Student: The target is a universal stress protein from Companilactobacillus. Its site sets a strand edge, with backbone groups that need hydrogen bonds, beside a helix bearing both oily and polar side chains. How does a 65-residue minibinder compete with water for such a surface?

The target sequence: MYKKILVAIDGSKSAYNALDSAVDLAKQFNSEIYLVSVVNTANLPMNVGVSYAPGLTRDLEDSAEKDLQKASEIVKKAGLSSTVKLLNGEPREQLTRFPEENGIDLIVMGKTGTSAFTRVFVGSVTRYVSEHTSINILIVV

The starting binder: DDPVVLASKLILKGMTEAEAWAAARRIGEALVAAEPRPSHYYNVLQRDPDDPSFIIIRIKRYRNQ

Tutor: Initially, the binder's first strand pairs with target I137 to V141, and its first helix lies against target S21 to F29. All structures and binding effects here are computed, and only experiments could confirm them.

Student: The first step is I11L. Binder I11, in that strand, pairs its backbone with target I137. Would this substitution compromise the hold?

Tutor: Unlikely; the hold is predicted to tighten, making this the running best. L11 keeps the pairing and packs against target S130 and I137, probably because leucine branches farther from the backbone.

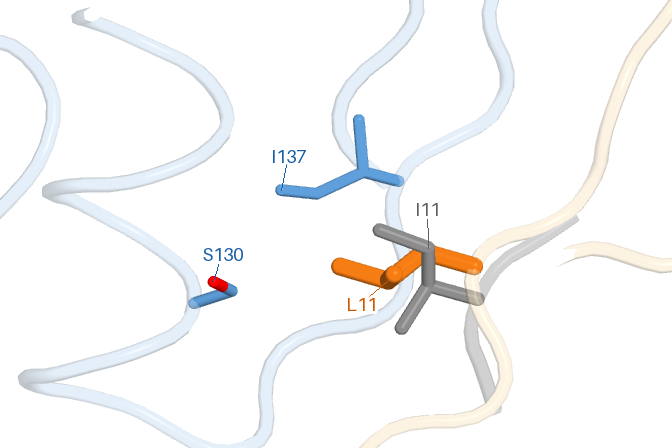
I11L near target S130 and I137, with the old side chain gray, the new one orange and target residues blue. The close-ups each come from a single predicted structure, whose polar contacts are dashed; the description keeps to bonds found in a majority of the models.

Student: Evaluate L10T. This strand leucine grazes target N136, I137 and L138.

Tutor: Predicted affinity falls sharply. The binder shifts, T10 meets target E131, and binder D48 gains a salt bridge to target R127, but backbone bonds to target I139 and V141 disappear. Leucine's nonpolar bulk may keep the strand seated, so it stays.

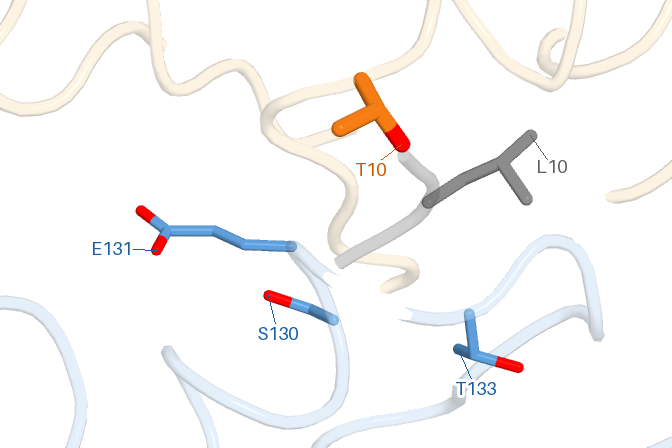
L10T near target S130, E131 and T133, with the old binder laid onto the new pose.

Student: Binder A7, in the strand, pairs with target V141. Is A7E worth synthesizing for tighter binding?

Tutor: Probably not; modelled binding looks unchanged, so A7 remains. Glutamate keeps the backbone bond and leans on V141, apparently adding little.

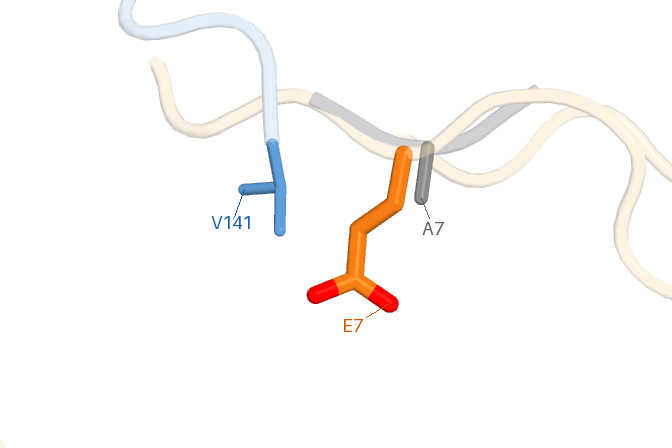
A7E beside target V141.

Student: Briefly: S8E, L10Q and I27L? Strand residues S8 and L10 both reach target L138, the latter lightly, while helix residue I27 contacts target Y2, L25 and L138.

Tutor: They greatly impair predicted binding, and no reliable placement emerges. Polar groups beside oily L138 may be costly, though no substitution can be blamed individually.

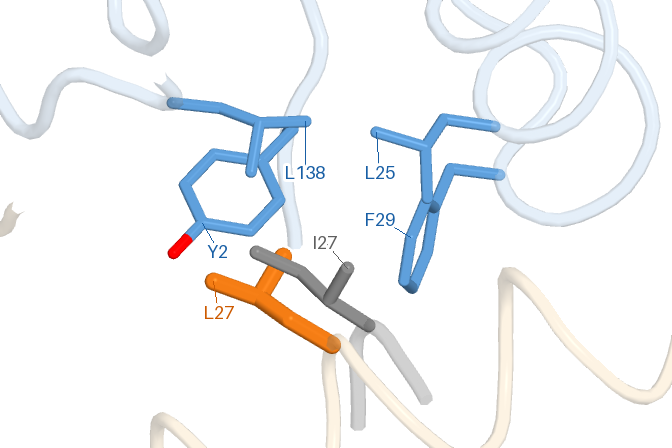
I27L among target Y2, L25, F29 and L138.

Student: Binder A34, in the helix, rests against target D24. Would A34I help or hurt?

Tutor: Hurt, and badly, in the prediction. I34 still touches D24, so the contacts don't explain the loss. Perhaps a bulky, oily group fits poorly beside that carboxylate.

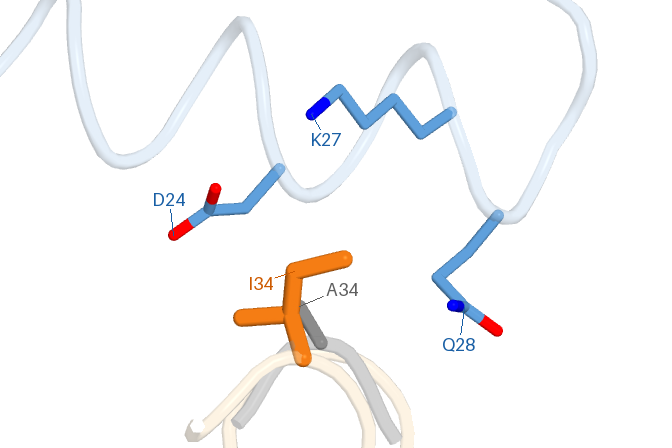
A34I near target D24, K27 and Q28.

Student: Would A30I compromise the hold? This helix alanine sits against target Q28 and F29.

Tutor: Unlikely; the computed hold stays about the same, and A30 is retained. I30 also reaches target L25, and binder R26 meets target F29, but binder I27 and L31 lose target Y2 and L25 respectively. The changes may cancel.

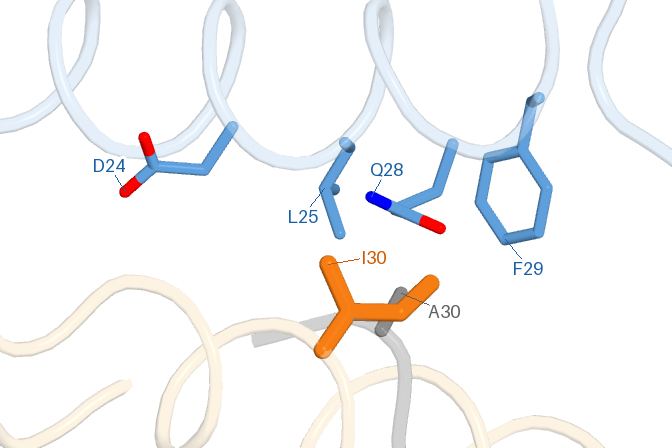
A30I near target D24, L25, Q28 and F29.

Student: Evaluate M15I. This loop methionine brushes target Y2 and N136.

Tutor: Expected affinity drops steeply. I15 makes no lasting target contact. Such faint contacts hardly explain the drop; flexible methionine may support a loop shape that branched isoleucine disturbs.

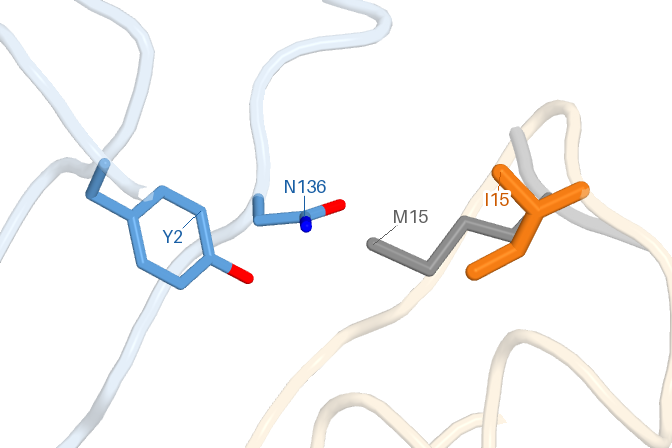
M15I near target Y2 and N136.

Student: Is L11Y with I27S and A30N worth making? Binder L11 contacts target S130 and I137, I27 the patch around target L25, and A30 target Q28 and F29.

Tutor: No, it is predicted to bind far worse, with no convincing bound arrangement. Tyrosine might crowd the strand, while serine gives up oily packing, but their effects aren't separated.

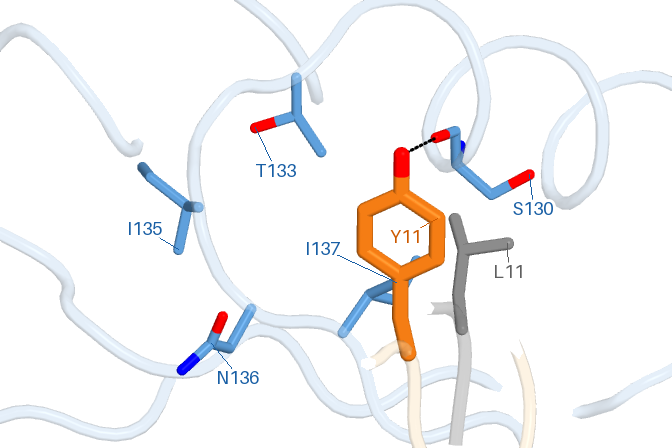
L11Y near target S130, T133 and I137.

Student: Briefly: L11T, L31H and F54I? Binder L11 lies against target S130 and I137, helix residue L31 against target S21 and L25, and loop residue F54 against target I139.

Tutor: They severely impair modelled binding, leaving the binder's position uncertain. Together they plausibly remove too much hydrophobic surface. The running best still carries only I11L.

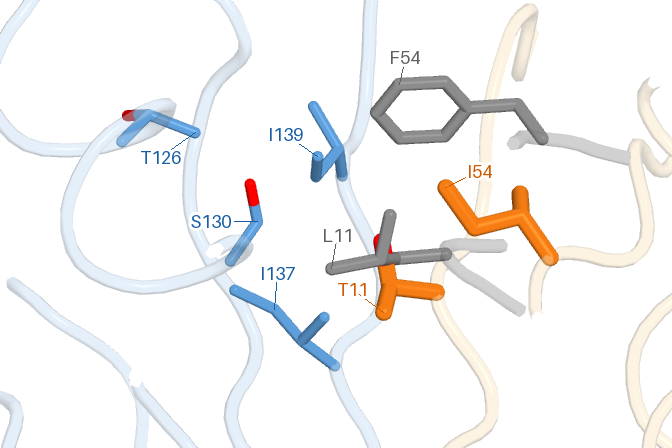
L11T and F54I near target T126, S130, I137 and I139.

Student: Would A7E, G14N and S53R help or hurt? Binder A7 pairs with target V141, while loop residues G14 and S53 have no consistent partner.

Tutor: Help, by prediction, and all three enter the running best. E7 rests on target V141, N14 grazes target S134, and R53 grazes target E131, though L11 loses its packing against target I137. Since A7E alone is neutral, the loop substitutions probably matter, perhaps through polar contact or charge attraction.

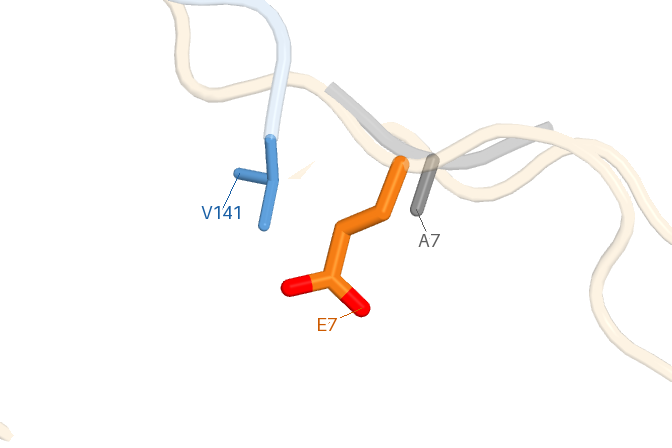
A7E beside target V141.

Student: Would E7D, K13I and L31T compromise the hold? Binder E7 pairs with target V141, and L31 touches target S21 and L25. Loop residue K13 hydrogen-bonds to the backbone of target S130 and T133, and also contacts S134 and N136.

Tutor: Yes, a severe loss is predicted, with no dependable pose. Isoleucine cannot donate lysine's side-chain hydrogen bonds, and threonine offers less oily surface than leucine. Either could contribute, as could the aspartate.

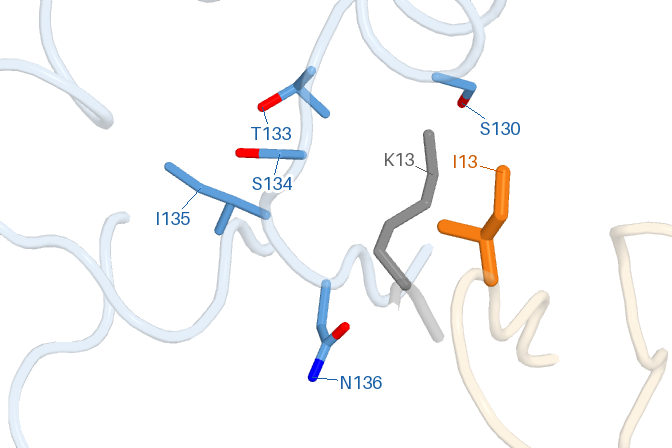
K13I near target S130, T133 and N136, with the variant laid onto the earlier design's pose.

Student: Evaluate A34S, at the helix alanine touching target D24.

Tutor: There is no discernible effect on computed affinity, so alanine stays. Serine keeps the D24 contact. Set beside isoleucine's result, this suggests that small size matters here.

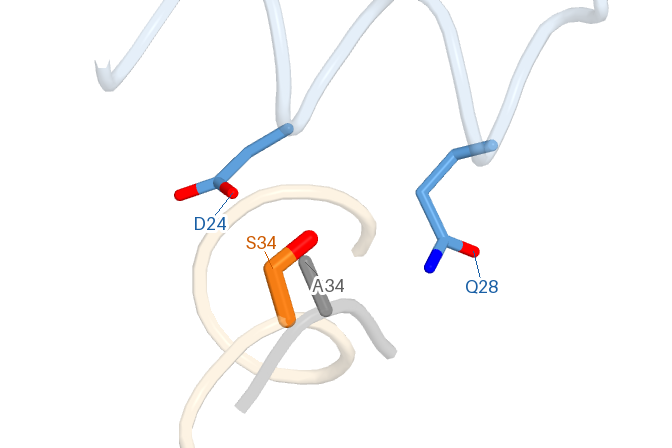
A34S near target D24 and Q28.

Student: Is S8V with L12P and A30T worth synthesizing? Binder S8 touches target L138, loop residue L12 target N136, and A30 target Q28 and F29.

Tutor: Yes, likely; predicted binding improves, and this becomes the running best. V8 spans target L138 and V140, P12 only skims target N136, and T30 meets target L25 and Q28. Binder K9, L11 and K13 gain packing along the target strand and its ends, while I27 loses target Y2. Valine suits strands and oily neighbors, which may help, but the credit belongs to the set.

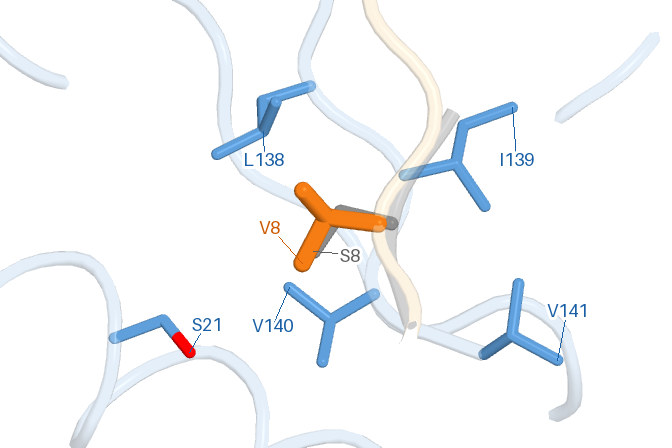
S8V near target S21, L138 and V140.

Student: Briefly: K9F, N14L and A23I? Strand residue K9 pairs with target I139, touches V141 and sits near the target's likewise positive K111. Binder N14 now bonds to the backbone of target S134, and helix residue A23 touches target M1.

Tutor: They impair expected binding greatly, and no trustworthy complex results. Any relief of charge repulsion may be outweighed by added bulk or the loss of asparagine's hydrogen bond.

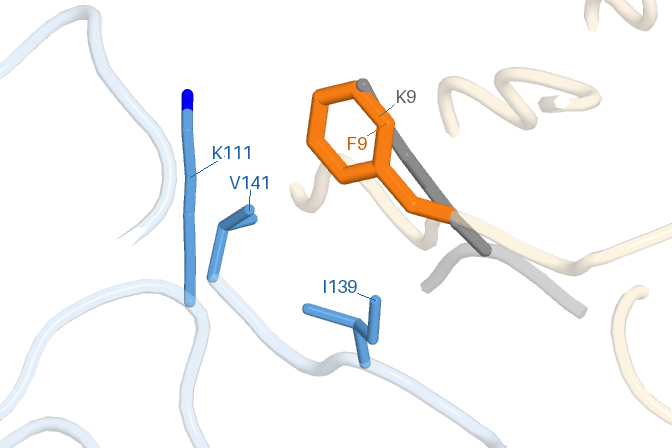
K9F near target K111, I139 and V141.

Student: Would E7V, P12A and T30A help or hurt? Binder E7 pairs with target V141, P12 skims target N136, and T30 contacts target L25 and Q28.

Tutor: Neither, really, in the model, so the running best stands. V7 and A12 keep those contacts, A30 returns to target Q28 and F29, and binder I27 gains target Y2, F29 and L138. Proline and threonine look dispensable, hinting that V8 underlies the earlier gain.

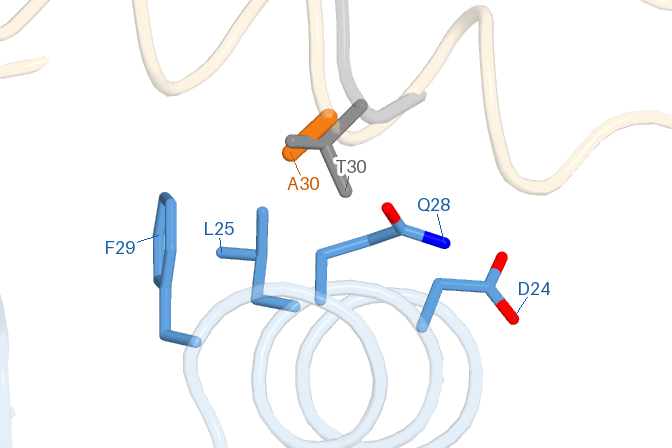
T30A near target D24, L25, Q28 and F29.

Student: Would K13Q, N14V and A34E compromise the hold? Binder K13 bonds to the backbone of target S130 and T133, N14 to that of target S134, and A34 touches target D24.

Tutor: Yes, the predicted hold weakens greatly. Q13 keeps the T133 bond but loses S130, V14 merely brushes S134, and E34 brings negative charge beside D24. Lost hydrogen bonds and repulsion probably combine, in unknown proportions.

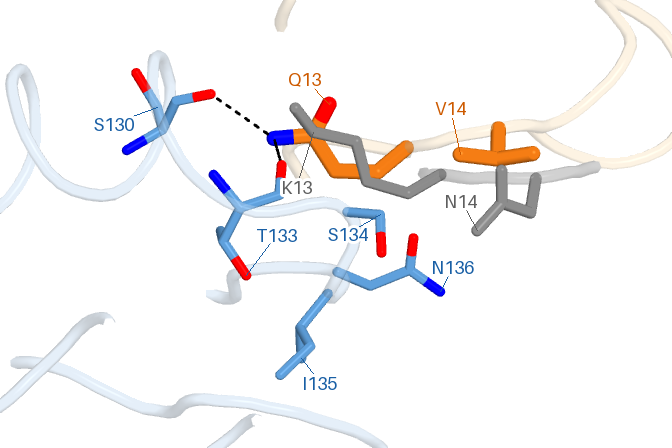
K13Q and N14V near target S130, T133, S134 and N136.

Student: Which design is best overall?

Tutor: The one carrying A7E, S8V, I11L, L12P, G14N, A30T and S53R. It is predicted to bind far better than the start, with a confidently modelled interface.

Its sequence: DDPVVLEVKLLPKNMTEAEAWAAARRIGETLVAAEPRPSHYYNVLQRDPDDPRFIIIRIKRYRNQ

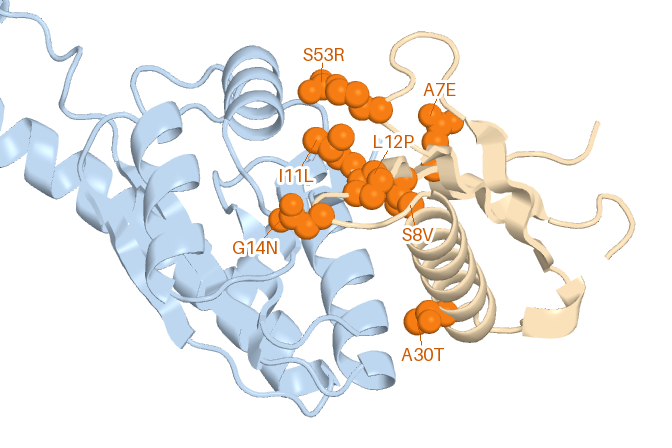
The whole final complex, with the target pale blue, the binder pale orange and side chains that differ from the start as orange spheres.

Student: What does this target want from a binder?

Tutor: The predictions favor a strand whose positions 7, 9 and 11 pair with target V141, I139 and I137. Its nonpolar side chains add packing: V8 against target L138 and V140, L10 against L138, and L11 against S130 and I137. In the following loop, they favor hydrogen-bond donors, K13 and N14, facing the target backbone at S130, T133 and S134. On the binder helix, they favor oily I27 and L31 over target L25, and a small residue at 34 beside target D24.

Binder positions 7, 12 and 30 tolerate some variety. The clearest things to avoid are L10T, M15I and A34I, each damaging alone. The combined substitutions also argue, less directly, against making the oily contacts polar, removing the loop's donors or placing an acid beside target D24.